# Nanobody variants against a DUF1841 family protein

The target is a bacterial DUF1841 family protein.

Target sequence: MEKYDPTIAPDPVEWLELDEQERVDMAVTYHEAAKIKLPNVTLHAVVHVVVENQIAEGLQSTVRAMERLVVKDRLSRHDALHAIGSVVSEHMVAAMKTTDSNYASTAQARYDTAVDRLTAKKWKRLYG

Starting nanobody, numbered sequentially along the chain: EVQLVESGGGLVQAGGSLRLSCVASGILYSLYSTAWYRQPPGNERDWVATIFVGGTNYADSVKGRFTVSRDNAKNTLYLQMNSLEPEDTATYYCWDMSRFIWGQGTLVTVSS

Predicted complex (target, then binder):
Amino acid sequence: MEKYDPTIAPDPVEWLELDEQERVDMAVTYHEAAKIKLPNVTLHAVVHVVVENQIAEGLQSTVRAMERLVVKDRLSRHDALHAIGSVVSEHMVAAMKTTDSNYASTAQARYDTAVDRLTAKKWKRLYG
Amino acid sequence: EVQLVESGGGLVQAGGSLRLSCVASGILYSLYSTAWYRQPPGNERDWVATIFVGGTNYADSVKGRFTVSRDNAKNTLYLQMNSLEPEDTATYYCWDMSRFIWGQGTLVTVSS
Repeated sequence: MEKYDPTIAPDPVEWLELDEQERVDMAVTYHEAAKIKLPNVTLHAVVHVVVENQIAEGLQSTVRAMERLVVKDRLSRHDALHAIGSVVSEHMVAAMKTTDSNYASTAQARYDTAVDRLTAKKWKRLYG
Repeated sequence: EVQLVESGGGLVQAGGSLRLSCVASGILYSLYSTAWYRQPPGNERDWVATIFVGGTNYADSVKGRFTVSRDNAKNTLYLQMNSLEPEDTATYYCWDMSRFIWGQGTLVTVSS
């Protein structure tokens, strides 16, 4: 796999054969080449990689959300990645700040619920 | 399939040190959003430390004594535990928040 283009789903086998740093580096390279101005391009790239990993691994809530956001809500694949990435970002920030000893035991259920409820309208209202 | 395997647990005297490893297997491993938890005998799992691309955070009970670090080339997360106390006795788990998976755990026993 020579480069990452978020408008096209990467082949899951090729994507998963890259190590994690390669995936992050490719996502950074895409955003820099597109001249997208970001406060923290590395953090943004990590969020892309988390969502792409979930899709390639077949996490059902994320797979359903990608299909729904693109097919029903008419987002581009790149915008759908950003919408799901907003939920990922909130989850990661909460996990970083938590002192709750039970955070991890319910994290997947909370994440899956948030992603399953995600729509283009909700994303644009909350994060747009 | 991605699996997390903890190792490095054992019996150690109070005041001693121990270094735990969490090694990922499979091609999907991510070390950017991983945490250490511990489960004392007969109790619930307690959060110990989190490593995130933007930094690290520690439970108050371990601050200054425990350090989390990562080695991307080895797909390994480390927990360095210094100044161990009997209340640190627990099974230690790593948890990947992006994949929602746990390791099998490694037992640490701190004797007085």

Every structure and binding outcome here comes from computation, and none has been measured.

## 1. Tighter or looser binding after Ile27→Phe and Arg99→His?

The binder's Ile27, in CDR1, has no steady contact. Its Arg99, in CDR3, forms a salt bridge with target Glu57, close to target Arg23.

Prediction: Much looser. No reliable pose emerges. A short, mostly neutral histidine would struggle to replace the salt bridge, though either mutation could be responsible. The starting nanobody remains the working design.

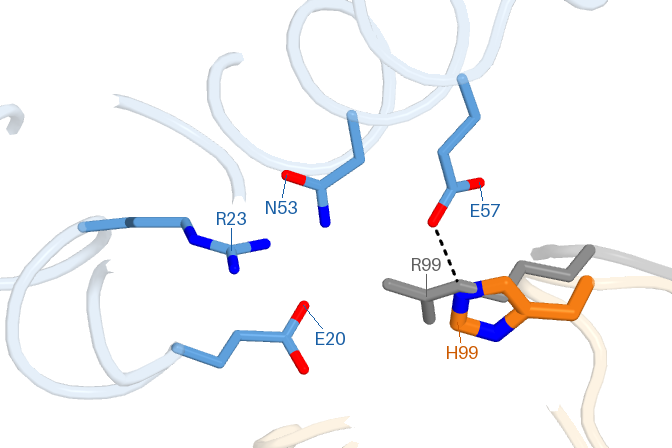
Arg99→His near target Glu20, Arg23 and Glu57, with the old side chain gray, the new one orange and target residues blue. Each close-up shows one of several predicted models, with close polar atoms joined by dashes; the text follows the consensus of the predictions, so the two can differ.

## 2. Is the Trp95→Ile, Phe100→Tyr variant a stronger binder?

Both positions are in CDR3. Trp95 rests against target Tyr103, Ala104 and Ala107, and Phe100 against target His91, Ala107, Gln108 and Tyr111.

Prediction: No, it's a far weaker binder, with no dependable pose, and is dropped. Isoleucine may cover too little of this helical surface, or tyrosine's hydroxyl may not fit.

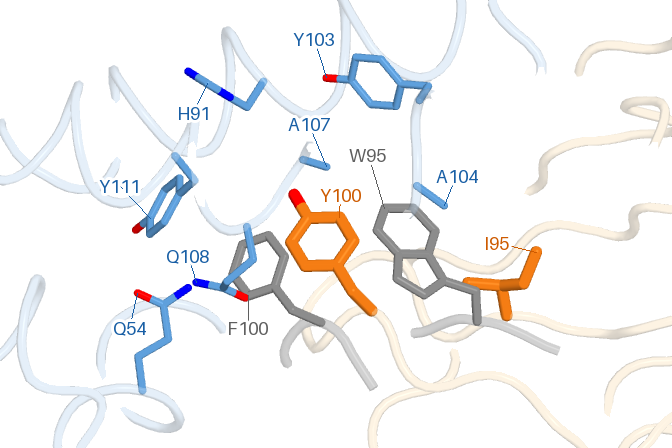
Trp95→Ile and Phe100→Tyr among target His91, Tyr103, Ala107 and Tyr111.

## 3. Does Ser30→Tyr with Val53→Thr improve binding?

Ser30 in CDR1 grazes target Glu20, while Val53 in CDR2 packs against target Val46.

Prediction: No, a regression, so neither is kept. The binder's placement becomes uncertain. Tyrosine may be too bulky here, or threonine too polar for a valine partner.

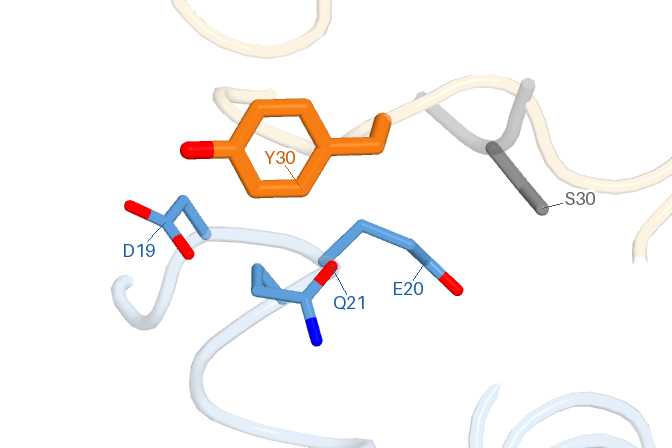
Ser30→Tyr, overlaid on the earlier pose, near target Asp19, Glu20 and Gln21.

## 4. Do Leu28→Phe and Phe100→Asn strengthen binding?

Leu28 in CDR1 leans on target Leu16, and Phe100 lies against target His91, Ala107, Gln108 and Tyr111.

Prediction: No, binding gets much weaker, and the pair is discarded. Without a trustworthy pose the cause is unclear, but small, polar asparagine seems a poor substitute for a well-packed ring.

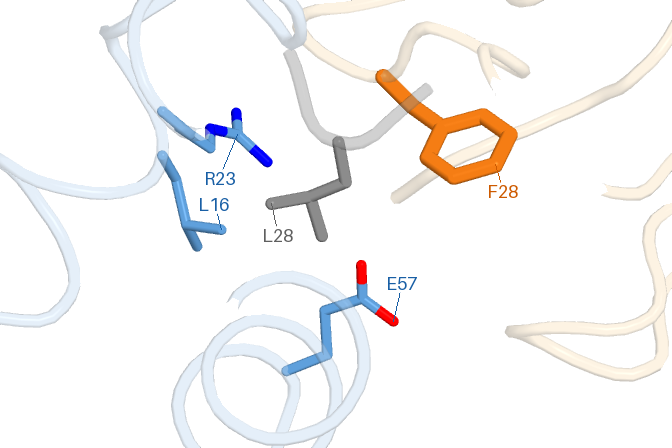
Leu28→Phe, overlaid on the earlier pose, with target Leu16, Arg23 and Glu57.

## 5. Tighter or looser binding after Ser33→Val?

Ser33 in CDR1 only brushes target Met92.

Prediction: Neither, really. Valine packs against that methionine, a natural hydrophobic pairing, but the binder's framework Trp47 loses contact with target Thr99. The two effects may cancel, and the working design is unchanged.

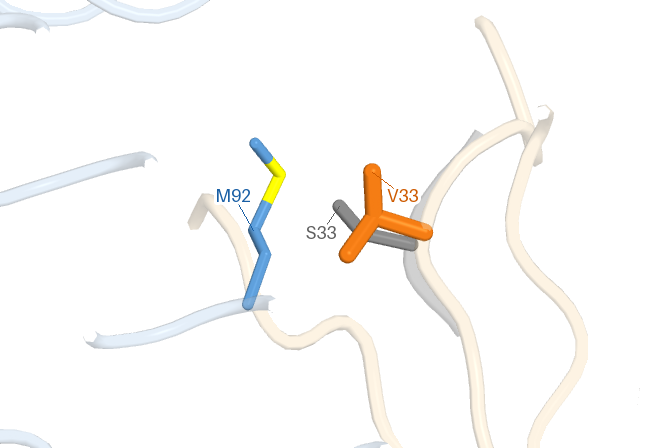
Ser33→Val beside target Met92.

## 6. Is the Ile27→Tyr, Leu28→Val variant a stronger binder?

Ile27 has no regular partner, and Leu28 touches target Leu16.

Prediction: No, it binds about as well and is not adopted. Tyr27 takes over target Leu16, Val28 meets target Asp19 and Glu20, and the binder's Trp47 leaves target Thr99. This part of CDR1 seems able to swap partners at little cost.

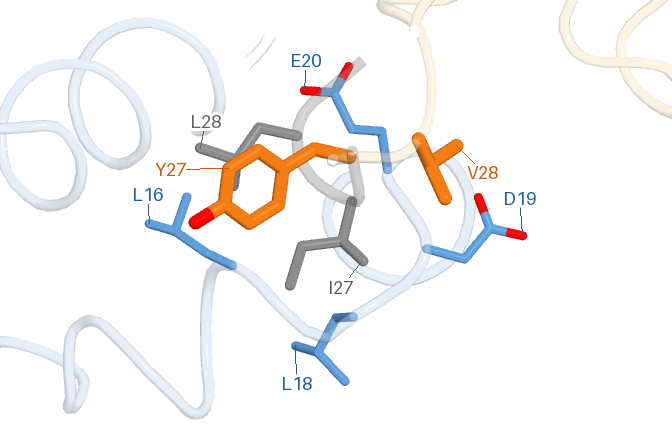
Ile27→Tyr and Leu28→Val near target Leu16, Asp19 and Glu20, with the old binder overlaid on the new pose.

## 7. Does Leu28→Phe with Thr50→Tyr improve binding?

Leu28 contacts target Leu16, and Thr50 in CDR2 contacts target Met96.

Prediction: No; binding is neither better nor worse, and neither mutation stays. Phe28 just skims target Glu20. Tyr50 covers target Ala95 and Met96, but the binder's Met97 loses its backbone hydrogen bond to target His91. Since Phe28 is tolerated here, Asn100 is the likelier problem in variant 4.

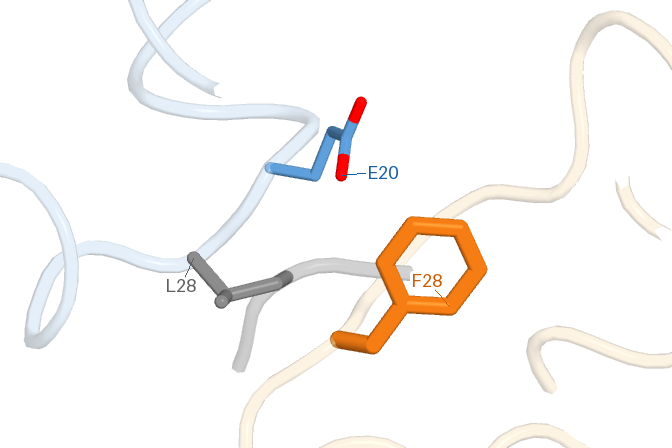
Leu28→Phe near target Glu20, with the old binder overlaid on the new pose.

## 8. Do Trp95→Phe and Phe100→Lys strengthen binding?

The two original rings flank target Ala107, with Trp95 also reaching target Tyr103 and Phe100 reaching target Tyr111.

Prediction: No, binding gets far weaker, with no credible pose, so both are rejected. Shrinking one ring while replacing the other with a charged chain probably disrupts this largely nonpolar packing.

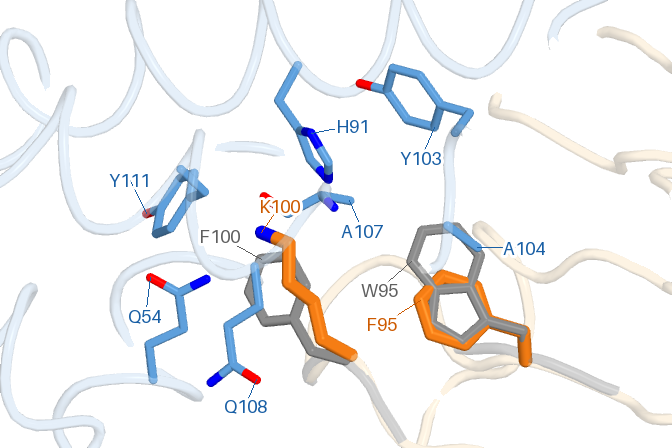
Trp95→Phe and Phe100→Lys, overlaid on the earlier pose, among target His91, Tyr103, Ala107 and Tyr111.

## 9. Tighter or looser binding after Ser33→Val and Phe52→Ile?

Ser33 is at the edge of target Met92. Phe52 in CDR2 packs against target Leu43, Met92 and Met96.

Prediction: Tighter, and this becomes the working design. Val33 meets target Met92, while Ile52 keeps both methionines and gives up the leucine. The binder's Trp47 shifts from target Thr99 to Ser101. Val33 alone makes little difference, so the gain probably needs Ile52, whose smaller branched chain may nestle better against the methionines.

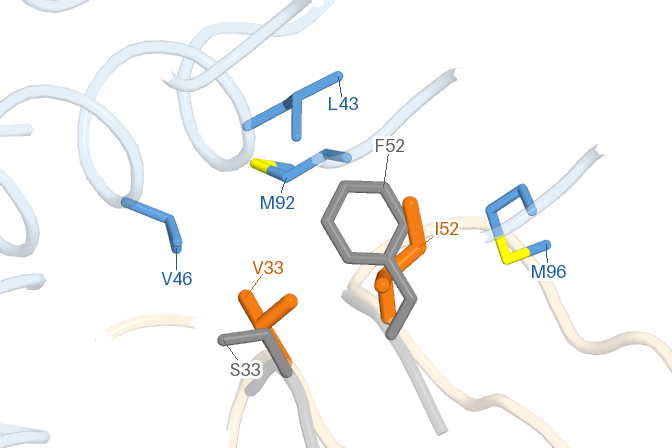
Phe52→Ile and Ser33→Val facing target Leu43, Val46, Met92 and Met96.

## 10. Is the Asn57→Ser, Arg99→Tyr variant a stronger binder?

Asn57 in CDR2 hydrogen-bonds to the backbone of target Met96. Arg99 now forms salt bridges with both target Glu20 and Glu57.

Prediction: No, it's a much weaker binder and is set aside. No pose is convincing. Tyrosine cannot form salt bridges and serine may be too short for the hydrogen bond, but their effects cannot be separated.

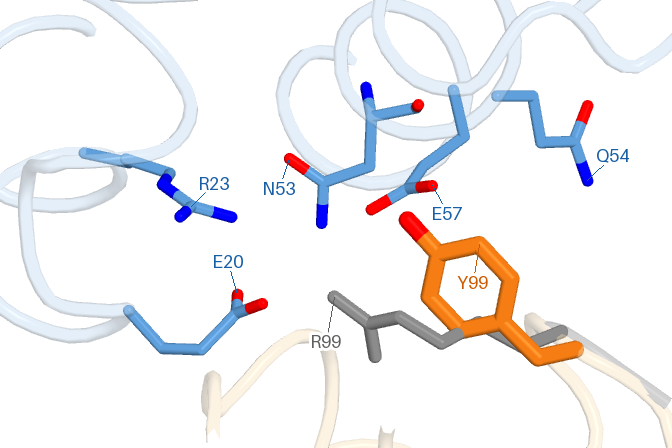
Arg99→Tyr near target Glu20, Arg23 and Glu57.

## 11. Does Leu28→Gly with Gly55→Arg improve binding?

Leu28 now rests on target Asp19 and shares a backbone-to-backbone hydrogen bond with target Glu20. Gly55 in CDR2 grazes target Met96.

Prediction: Yes, an improvement, and both join the working design. Gly28 keeps the backbone bond, which needs no side chain, and Arg55 still only grazes the methionine. The binder's Val33 and Trp47 lose their packing on target Met92 and Ser101, so the contacts do not explain the gain.

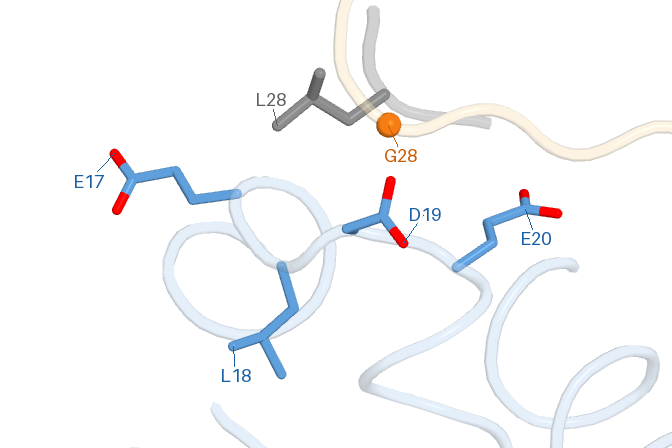
Leu28→Gly beside target Leu18, Asp19 and Glu20.

## 12. Does Gly54→Asp strengthen binding?

Gly54 in CDR2 makes no lasting contact with the target.

Prediction: Yes, it strengthens binding and is carried forward. Aspartate only brushes target Asn40, which hardly accounts for the result. It may instead steady the loop, being less flexible than glycine.

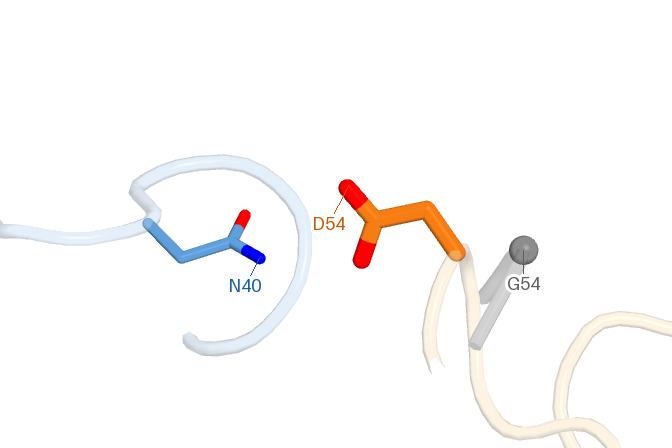
Gly54→Asp near target Asn40.

## 13. Tighter or looser binding after Ser30→Thr?

Ser30 now hydrogen-bonds through its backbone to target Glu20.

Prediction: Neither, really, so serine stays. Threonine keeps that bond, adds another to the same glutamate and packs against target Glu20 and Gln21. Such polar contacts may do little more than replace bonds to water.

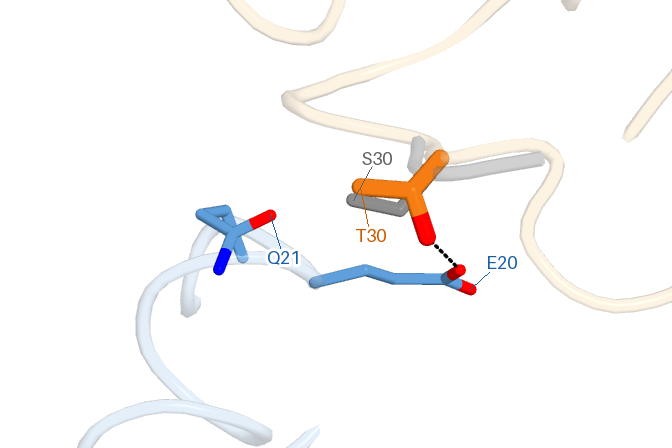
Ser30→Thr beside target Glu20 and Gln21.

## 14. Is the Leu31→Pro, Ser98→Gly variant a stronger binder?

Leu31 in CDR1 has no steady partner. Ser98 in CDR3 touches target Val50 and hydrogen-bonds through its backbone to target Gln54.

Prediction: Yes, stronger, and it becomes the working design. Pro31 also stays clear of the target, while Gly98 keeps the hydrogen bond and loses the valine contact. Proline may stiffen CDR1, or glycine may ease a close fit, but neither is tested alone.

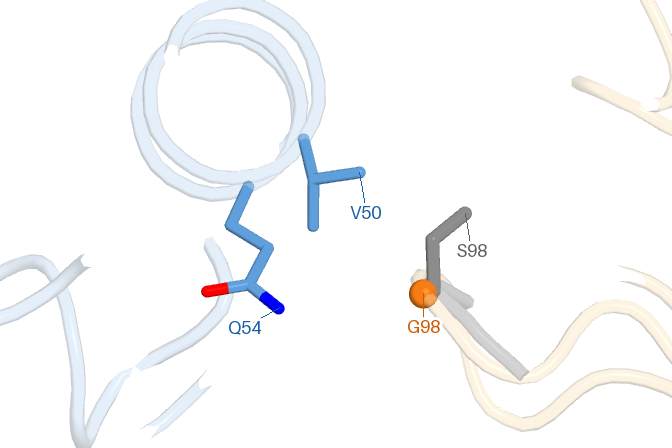
Ser98→Gly near target Val50 and Gln54.

## 15. Does Gly28→Asn with Asn57→Asp improve binding?

Gly28 bonds to the backbone of target Glu20, and Asn57 to that of target Met96.

Prediction: No, a regression, and the working design stands. Asn28 keeps its bond and adds packing on target Asp19, but Asp57 loses its bond. Elsewhere the binder gains contacts with target Met96 and Gln21, while its Met97 leaves target Ala95. A plausible cause is that aspartate, unlike asparagine, cannot donate a side-chain hydrogen bond to a backbone carbonyl.

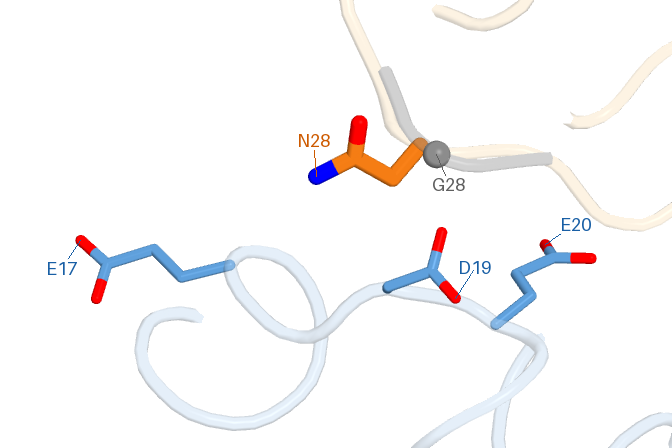
Gly28→Asn near target Glu17, Asp19 and Glu20.

## 16. Do Tyr29→Arg and Phe100→Met strengthen binding?

Tyr29 in CDR1 skims target Glu20. Phe100 packs against target His91, Ala107, Gln108 and Tyr111.

Prediction: No, binding gets much weaker, and both are dropped. Arg29 still only skims the glutamate, and Met100 misses target Ala107. Despite some new packing elsewhere, the binder's Gly28 and Ser30 lose hydrogen bonds to the backbone of target Glu20 and Gln21. Flexible methionine may fill the ring's space poorly, or arginine may unsettle CDR1.

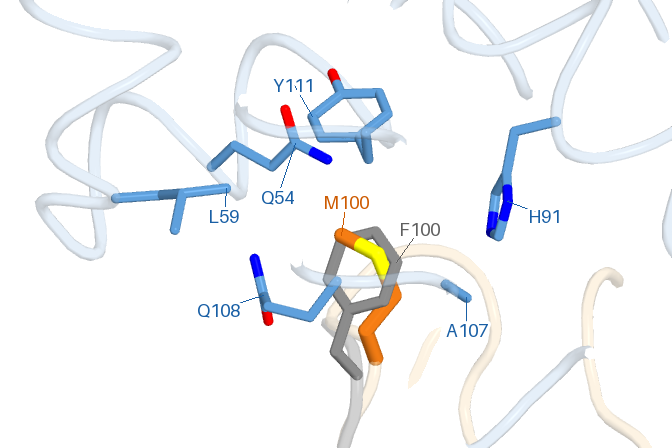
Phe100→Met among target His91, Ala107, Gln108 and Tyr111.

## 17. Tighter or looser binding after Gly98→Arg?

Gly98 hydrogen-bonds through its backbone to target Gln54.

Prediction: Far looser, so glycine stays. Arg98 packs on target Val50 and forms a salt bridge with target Glu20, but the backbone bond disappears. The binder's Arg99 loses its own bridge to that glutamate and its packing on target Glu57, and Ser30 loses its bond to target Gln21. A few contacts appear elsewhere, yet the bulky arginine seems to displace more useful ones.

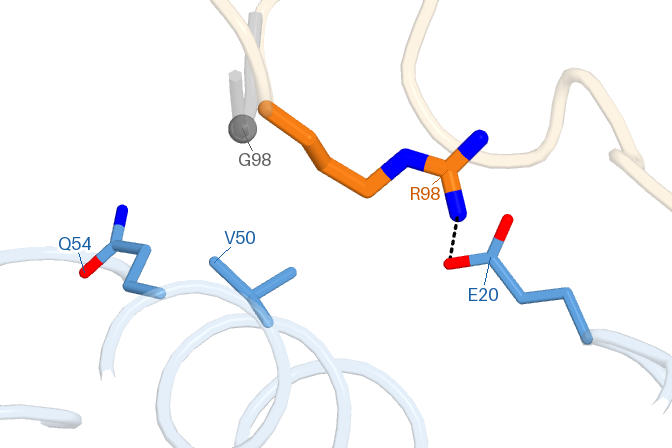
Gly98→Arg among target Glu20, Val50 and Gln54.

## 18. Is the Ser30→Val, Arg55→Ile variant a stronger binder?

Ser30 hydrogen-bonds to target Glu20 and Gln21, while Arg55 lightly touches target Met96.

Prediction: No, it binds about as well and is not kept. Val30 trades those bonds for packing on the same residues, and Ile55 settles against the methionine. The binder's Trp47 and Thr50 gain hydrogen bonds to the backbone of target Ser101 and Ala95, and its Trp95 reaches target His91. Gains and losses apparently balance.

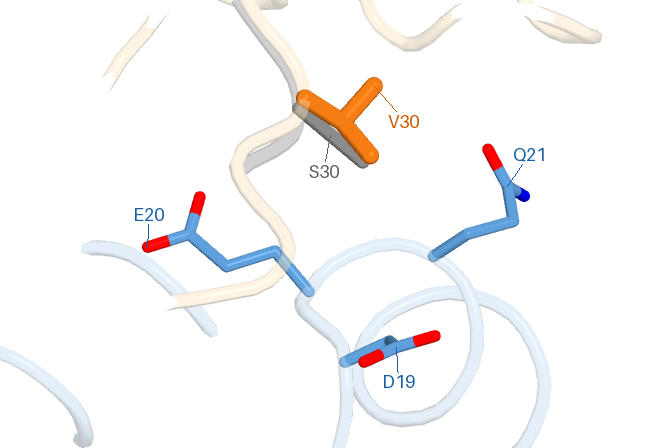
Ser30→Val near target Asp19, Glu20 and Gln21.

## The final design and what the predictions favor

The best design is variant 14, carrying Leu28→Gly, Leu31→Pro, Ser33→Val, Phe52→Ile, Gly54→Asp, Gly55→Arg and Ser98→Gly. It has a confidently modelled interface and is predicted to bind far better than the starting nanobody.

Final sequence: EVQLVESGGGLVQAGGSLRLSCVASGIGYSPYVTAWYRQPPGNERDWVATIIVDRTNYADSVKGRFTVSRDNAKNTLYLQMNSLEPEDTATYYCWDMGRFIWGQGTLVTVSS

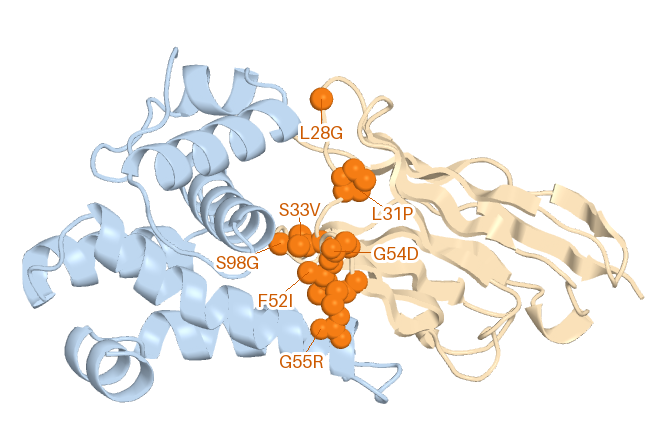
The final complex, with the target pale blue, the binder pale orange and side chains that differ from the start as orange spheres.

The predictions favor keeping the binder's Trp95 and Phe100 against the target surface running from His91 to Tyr111, and its Arg99 between target Glu20 and Glu57. Every variant replacing one of these three fares far worse, although each also carries a second mutation.

Around target Leu43, Val46, Met92 and Met96, they favor branched hydrophobic side chains, supplied by the binder's Val33, Ile52 and Val53. The binder's Asn57 provides a hydrogen bond to the backbone of target Met96 that appears worth preserving, and its Asp54 helps for reasons the contacts leave open.

Where the binder's backbone does the bonding, glycine serves well: at position 28 against target Glu20, and at 98 against target Gln54. Position 28 also tolerates larger residues, and position 30 accepts serine, threonine or valine. The predictions argue against arginine at 98, against giving up the CDR3 rings or the positive charge at 99, and against assuming that extra contacts mean tighter binding.